Engineer: The target is a TNT domain-containing protein from Xenorhabdus.

Target sequence: LSGTSKLVAEANSFDAFKGRSEGMFANEADARKAYELIQKKYWPALEKMMPEGSWPPNRGFVDVTPTTLQPGTKIDRYGGWYENGEFIDKGNFVAQAGAPFKVRALPANDINRPYTVYEVVKPIKADMGPAIPWFGQPGMGTQYELSSKLNELVRDGSIKVVK

Starting minibinder: NEEKFKKFKKIAKKVIKKFKKMKKEDLEAYYDIIADLASEAGKNLGPESYASLAAELLSALYGLNFPDKQFKIFVLIFQFNAP

Here is the predicted structure of the unmutated complex.
Amino acid sequence: LSGTSKLVAEANSFDAFKGRSEGMFANEADARKAYELIQKKYWPALEKMMPEGSWPPNRGFVDVTPTTLQPGTKIDRYGGWYENGEFIDKGNFVAQAGAPFKVRALPANDINRPYTVYEVVKPIKADMGPAIPWFGQPGMGTQYELSSKLNELVRDGSIKVVK
Amino acid sequence: NEEKFKKFKKIAKKVIKKFKKMKKEDLEAYYDIIADLASEAGKNLGPESYASLAAELLSALYGLNFPDKQFKIFVLIFQFNAP
Repeated sequence: LSGTSKLVAEANSFDAFKGRSEGMFANEADARKAYELIQKKYWPALEKMMPEGSWPPNRGFVDVTPTTLQPGTKIDRYGGWYENGEFIDKGNFVAQAGAPFKVRALPANDINRPYTVYEVVKPIKADMGPAIPWFGQPGMGTQYELSSKLNELVRDGSIKVVK
Repeated sequence: NEEKFKKFKKIAKKVIKKFKKMKKEDLEAYYDIIADLASEAGKNLGPESYASLAAELLSALYGLNFPDKQFKIFVLIFQFNAP
């Protein structure tokens, strides 16, 4: 495994970078060019090729840690909409309840979206980690990407709305 | 081990202090310093410790108000070197 693991790790170095930089580049060729320029420390060339208006890489996480949210945990979100008087949220990104808006690294207009607090009722698998500073916000607050959509988790009783 | 993480945190604090004294026009120096630190940290730290270090440095770099493209390059440097 050691020798094979080293060969797989080297082959996966670009694959790992591509995965972590998803959302920054239009295609794999651009991601590979950026990878090579970083490796060579060709900073002016890297600056010249950087795209404008990209989404944060790595699904917005500085780093990803798998976790399980335990019953009693409070989480919240700016999101969702009303349809025929019913609140619907098909998103799966949440934060610790009460986290300041600026540490969530969301687009500024998200503060105007519906704000909901949920309580975890059944254990929920999630990915967690600090939010990359983005959209002009300082970030670094803990974000969770839940394994299922919020409206589905409410429907099956895994979470409940508490505000 | 735990001692390696403490050493990298001390280095990070010195780097942050240095950045506060540097001119933003010295951009290649910023990139080189971050790349060297991220490379050594990636070789020596586990993923959780590396992410903690990266978050601290990126938070400090964010506070320096670099243009968007330049800040994205700092992010990419940490992701390139992640263990």

Analyst: All structures and binding outcomes here are computed predictions, not experimental measurements.

Engineer: The first variant changes binder Phe80 to Tyr and Ala82 to Glu. Phe80, in helix 4, rests against target Phe17, Tyr35, Ile38 and Gln39, while Ala82, in the tail, touches target Arg20. Would I regret ordering it?

Analyst: Probably; predicted binding gets far worse. The binder has no reliable placement, so its contacts can't be read. The added hydroxyl may suit that largely hydrophobic pocket poorly, or the new charge may be responsible.

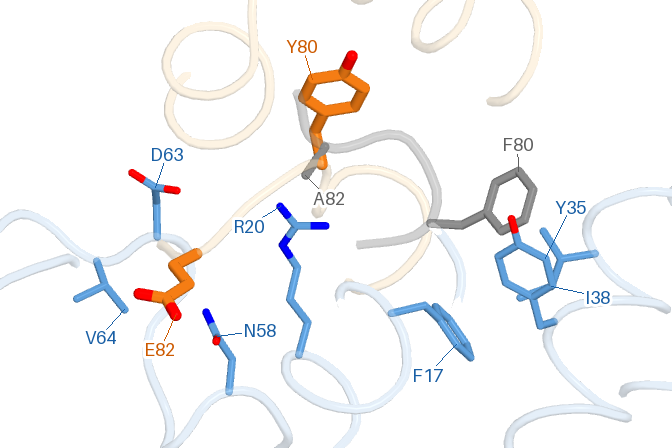
Phe80 to Tyr and Ala82 to Glu overlaid on the baseline pose, with old side chains gray, new ones orange and target residues, including Phe17, Arg20 and Tyr35, blue. Here and below, any dashes link polar atoms that lie close in one sampled model; some don't hold up in repeat predictions, and the text doesn't count them.

Engineer: In helix 4, Phe71 touches target Pro133, while Lys72 lies against target Met24, Met50 and Trp134 and hydrogen-bonds to Ser54. Is Phe71 to Val with Lys72 to Leu better, worse or the same?

Analyst: Far worse, as modelled. The binder shifts, Val71 has no stable contact, and Leu72 keeps only target Met24. A hydrogen bond to target Glu47 and a salt bridge to Glu52 also disappear. The shorter side chains may lack the necessary reach.

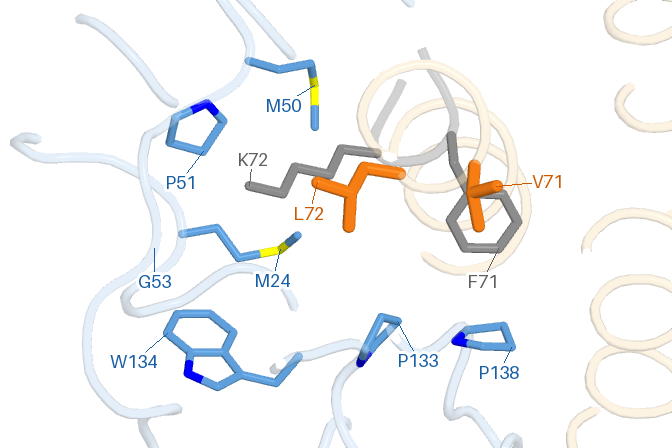
Phe71 to Val and Lys72 to Leu, with target Met24, Met50, Pro133 and Trp134.

Engineer: In helix 2, Leu27 grazes target Glu47, while Tyr31 hydrogen-bonds to it and leans on both it and Trp43. Will Leu27 to Pro with Tyr31 to Leu bind worse?

Analyst: No, it is predicted to bind better and becomes the baseline. Pro27 makes no lasting contact, Leu31 keeps target Trp43, and binder Val75 gains target Trp134. Leucine may be enough to cover Trp43, and proline may suit the early part of the helix, but neither mutation can be credited alone.

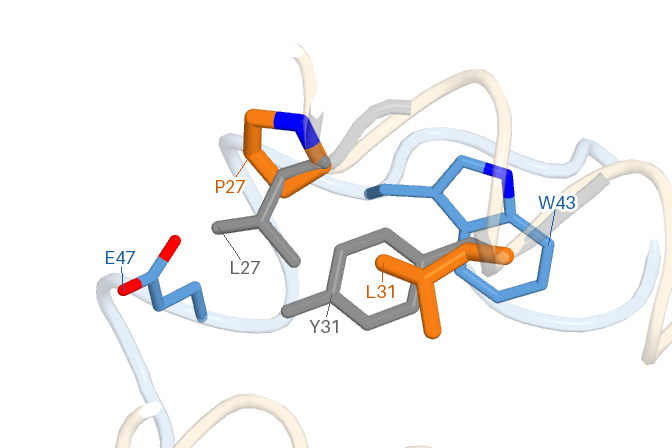
Leu27 to Pro and Tyr31 to Leu, with target Trp43 and Glu47.

Engineer: In this baseline, Lys72 touches target Trp134, and Phe80 occupies the same pocket. Lys72 to Trp with Phe80 to Ile: keep or toss?

Analyst: Toss; computed binding worsens greatly. Trp72 meets target Met50, Glu52 and Trp134, and Ile80 keeps all of phenylalanine's neighbours, so the contacts don't explain the loss.

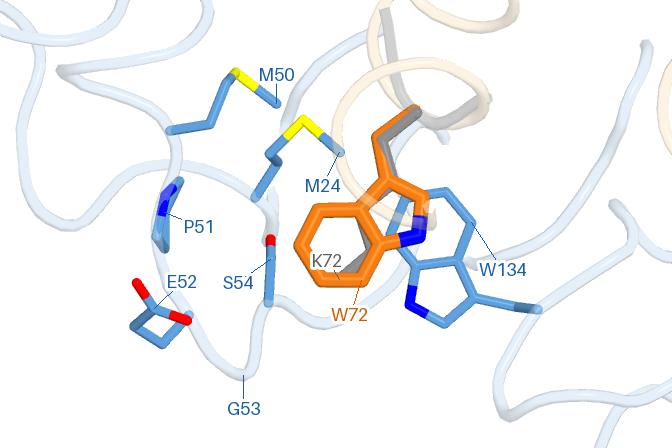
Lys72 to Trp, with target Met50, Glu52 and Trp134.

Engineer: Will Ala82 to Glu alone, where alanine touches target Arg20, let the binder engage more strongly?

Analyst: No, far less strongly in the prediction. Glu82 forms a salt bridge with Arg20 but also sits near the target's negative Asp63. Repulsion plausibly outweighs the attraction.

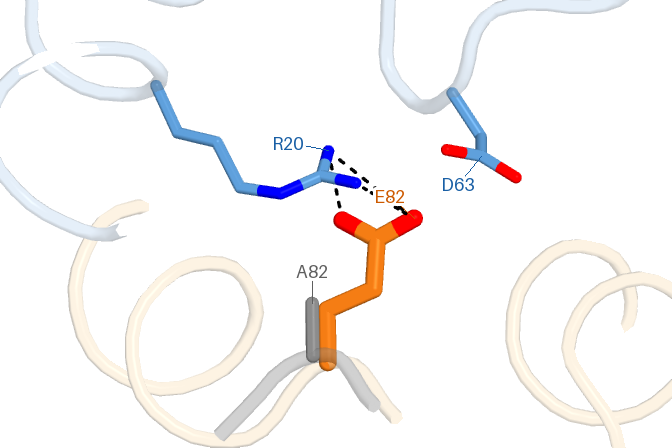
Ala82 to Glu, with target Arg20 and Asp63.

Engineer: Leu76, in helix 4, nestles among target Phe17, Met24, Phe25 and Met50. Good or bad for binding: Leu76 to Tyr?

Analyst: Very bad, by prediction, and no dependable pose emerges. Tyrosine is probably too bulky or polar for this hydrophobic hollow.

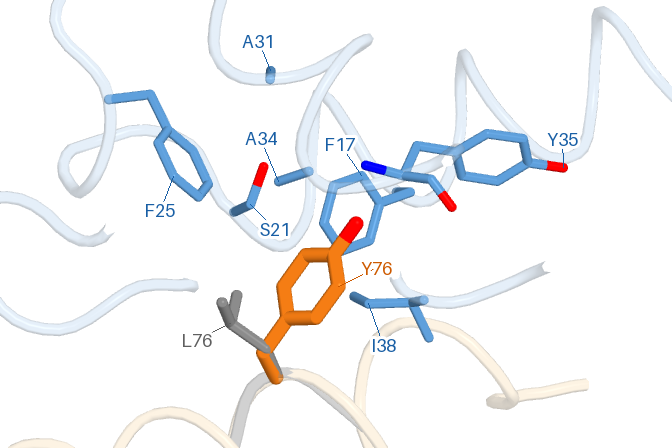
Leu76 to Tyr overlaid on the baseline pose, with target Phe17, Phe25 and Ile38.

Engineer: Leu58, in helix 3, brushes target Pro133. Would I regret ordering Leu58 to Ile together with Phe80 to Arg, in the target's Phe17 and Tyr35 pocket?

Analyst: Probably; expected binding falls steeply, and the placement is uncertain. Burying a charge in that pocket is the likelier cause, though Ile58 may contribute.

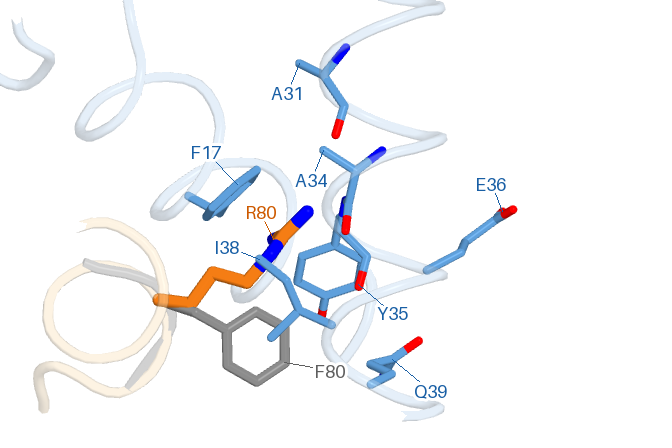
Phe80 to Arg overlaid on the baseline pose, with target Phe17, Tyr35, Ile38 and Gln39.

Engineer: Asp32, in helix 2, hydrogen-bonds to target Trp43, and Ala55, in helix 3, touches target Met140. How does Asp32 to Leu with Ala55 to Phe compare with the baseline?

Analyst: It is predicted to be far worse, with no trustworthy pose. Leucine's side chain cannot make that hydrogen bond, and phenylalanine may crowd Met140; either could be responsible.

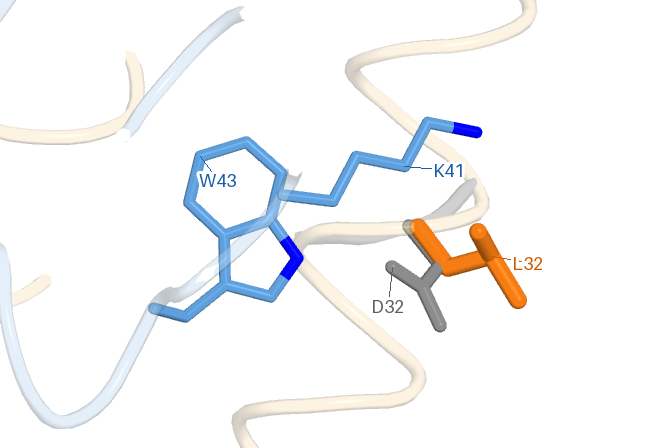
Asp32 to Leu overlaid on the baseline pose, with target Lys41 and Trp43.

Engineer: Leu31 rests on target Trp43, and Ala51, in helix 3, on target Asp63. Is Leu31 to Phe with Ala51 to Ser going to bind worse?

Analyst: Yes, modelled binding is worse. Both positions keep their partners. Elsewhere, binder Gln70 replaces Lys69 against target Glu47, and binder Val75 loses target Trp134. These mixed changes offer no clear explanation.

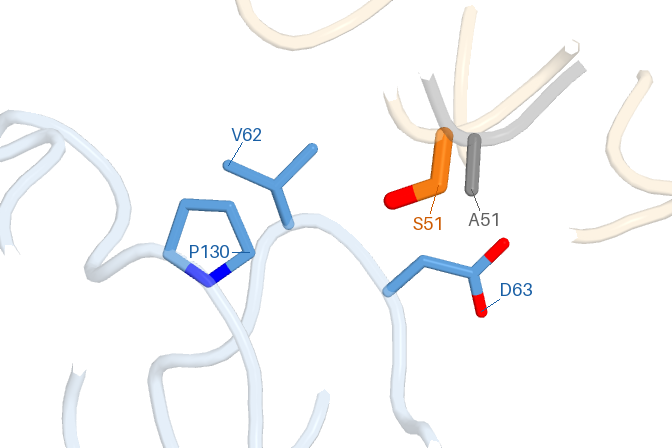
Ala51 to Ser, with target Val62, Asp63 and Pro130.

Engineer: Gln79, in helix 4, touches target Arg20 and Asn58 and hydrogen-bonds to Arg20 and the Val62 backbone. Binder Leu58 only skims target Pro133. Leu58 to Asp with Gln79 to Lys: keep or toss?

Analyst: Toss; predicted binding drops sharply. The binder moves, and Lys79 lies against target Arg20, Ser21 and Met24, without the Val62 bond. Asp58 finds no stable partner, and helix 3 loses contacts with target Asp63 and Met140. Losing glutamine's hydrogen-bond pattern or adding charge at position 58 could explain the movement.

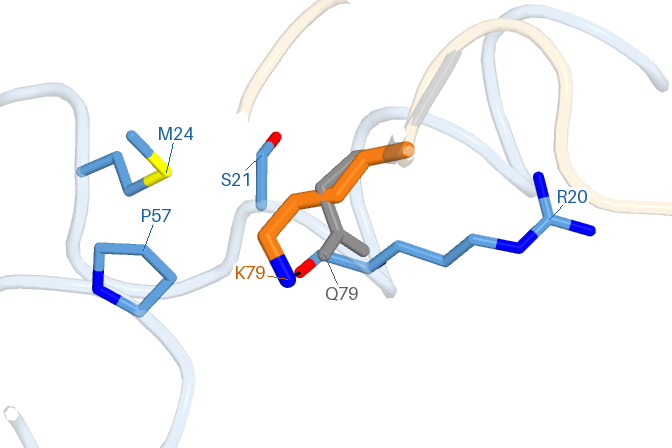
Gln79 to Lys, with the baseline binder overlaid on the new pose beside target Arg20, Ser21 and Met24.

Engineer: Phe71 sits against target Pro133. Will Phe71 to Trp let the binder engage more strongly?

Analyst: Yes, more strongly in the prediction, and this becomes the baseline. Trp71 touches target Pro133 and Trp134 and hydrogen-bonds to the Pro133 backbone. Its larger ring and NH donor probably suit this loop. Binder Lys72 also gains hydrogen bonds to target Pro51 and Ser54, and the binder's Phe80 backbone gains one to target Asn12.

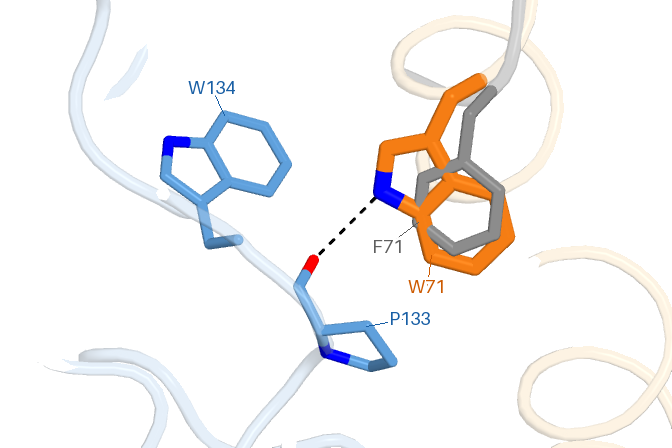
Phe71 to Trp, with target Pro133 and Trp134.

Engineer: Gly42, in helix 2, has no regular target partner, while Gln79 still bonds to target Arg20 and Val62. Good or bad: Gly42 to Phe with Gln79 to Leu?

Analyst: Very bad for computed binding. The pose changes, neither new residue holds the target, and binder Ala82 leaves target Arg20. The missing amide is a plausible cause, although Phe42 could disturb the binder's fold.

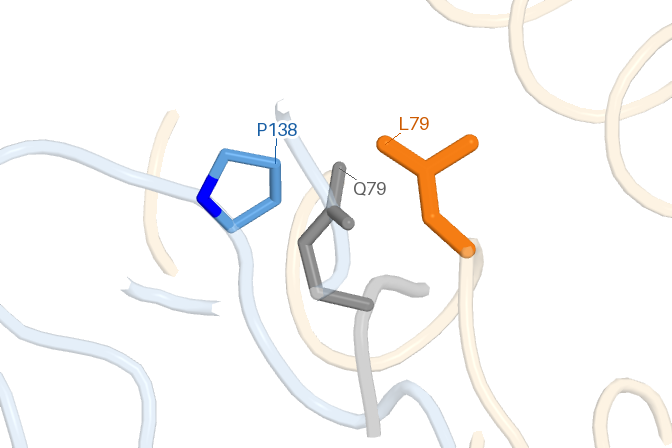
Gln79 to Leu, with the baseline binder overlaid on the new pose and target Pro138 shown.

Engineer: Leu31 touches target Trp43, and Trp71 holds target Pro133 and Trp134. Would I regret Leu31 to Tyr with Trp71 to Met?

Analyst: Probably; binding is predicted to be much worse, with no convincing placement. Tyr31 is compatible with the starting pose, so I suspect the loss of the ring at 71, though this variant doesn't isolate it.

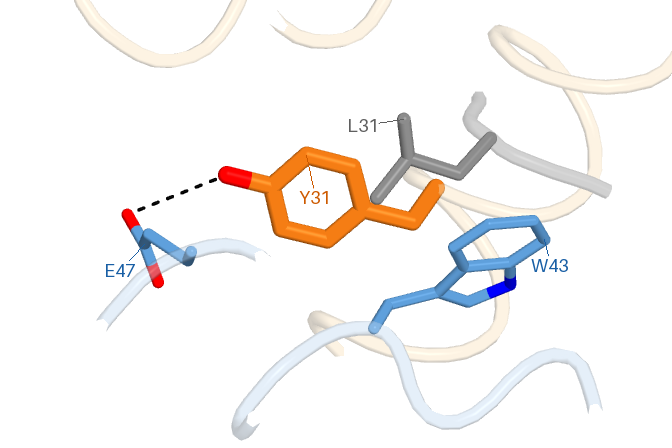
Leu31 to Tyr, with target Trp43 and Glu47.

Engineer: Binder Gln79 and Ala82 both contact target Arg20. Is Gln79 to Val with Ala82 to Leu better, worse or the same?

Analyst: Far worse, as modelled, and the pose is unresolved. Valine cannot reproduce glutamine's side-chain hydrogen bonds, and leucine may crowd Arg20.

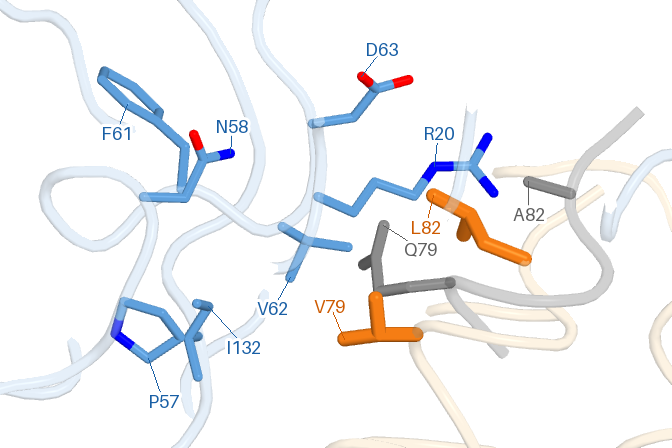
Gln79 to Val and Ala82 to Leu, with target Arg20, Asn58 and Val62.

Engineer: Leu76 contacts target Phe17, Met24, Phe25 and Met50, and Ala82 contacts target Arg20. Will Leu76 to Ile with Ala82 to Glu bind worse?

Analyst: Yes, far worse by prediction. Ile76 trades the target's two phenylalanines for Ile38 and Leu46. Glu82 again pairs with target Arg20 near Asp63. Since that mutation is costly alone, isoleucine's share is unclear.

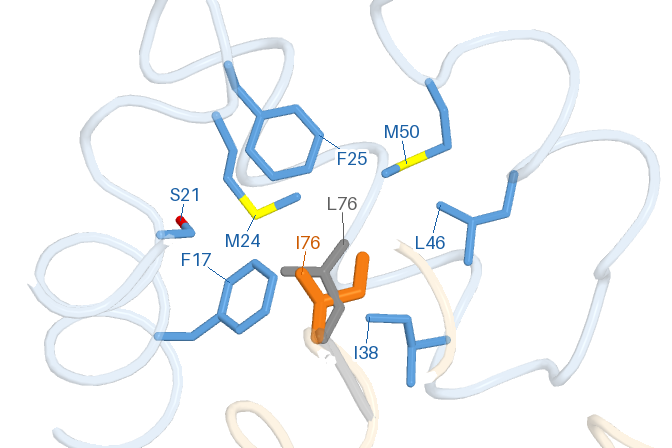
Leu76 to Ile, with target Phe17, Phe25, Ile38 and Leu46.

Engineer: Which design comes out best overall?

Analyst: The one carrying Leu27 to Pro, Tyr31 to Leu and Phe71 to Trp. It is predicted to bind far better than the start, with a confidently modelled interface.

Final sequence: NEEKFKKFKKIAKKVIKKFKKMKKEDPEAYLDIIADLASEAGKNLGPESYASLAAELLSALYGLNFPDKQWKIFVLIFQFNAP

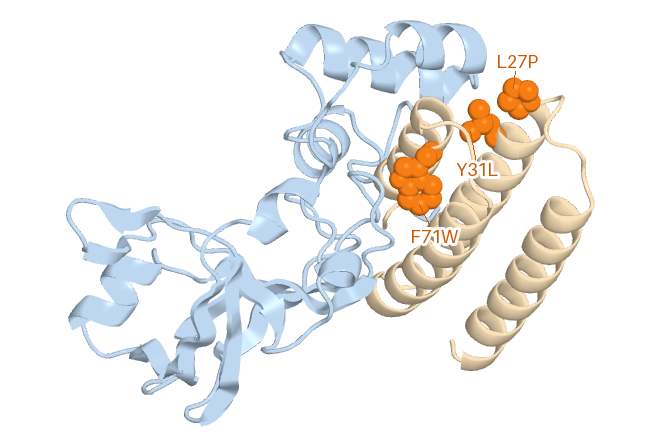
The final complex, with the target pale blue, the binder pale orange and side chains that differ from the start as orange spheres.

Engineer: What does this target want from a binder?

Analyst: The predictions favor an interface carried by binder helix 4. Leu76 and Phe80 fill hydrophobic sites around target Phe17, supported by binder Ile73, Val75 and Ile77. Tryptophan at 71 offers the target's Pro133 loop both a broad ring and a hydrogen bond. Lys72 supplies a long side chain with a polar tip, and Gln79 an amide for target Arg20 and Val62.

On the flanks, binder Leu31 and Asp32 meet target Trp43, binder Asp36 pairs with target Lys41, and binder Tyr62 bonds to the target backbone at Gly136 and Gln137.

The predictions most clearly disfavor tyrosine at 76 and glutamate at 82, despite its salt bridge. Shrinking residue 71 or replacing Lys72, Gln79 or Phe80 also looks best avoided, although that evidence comes only from paired mutations.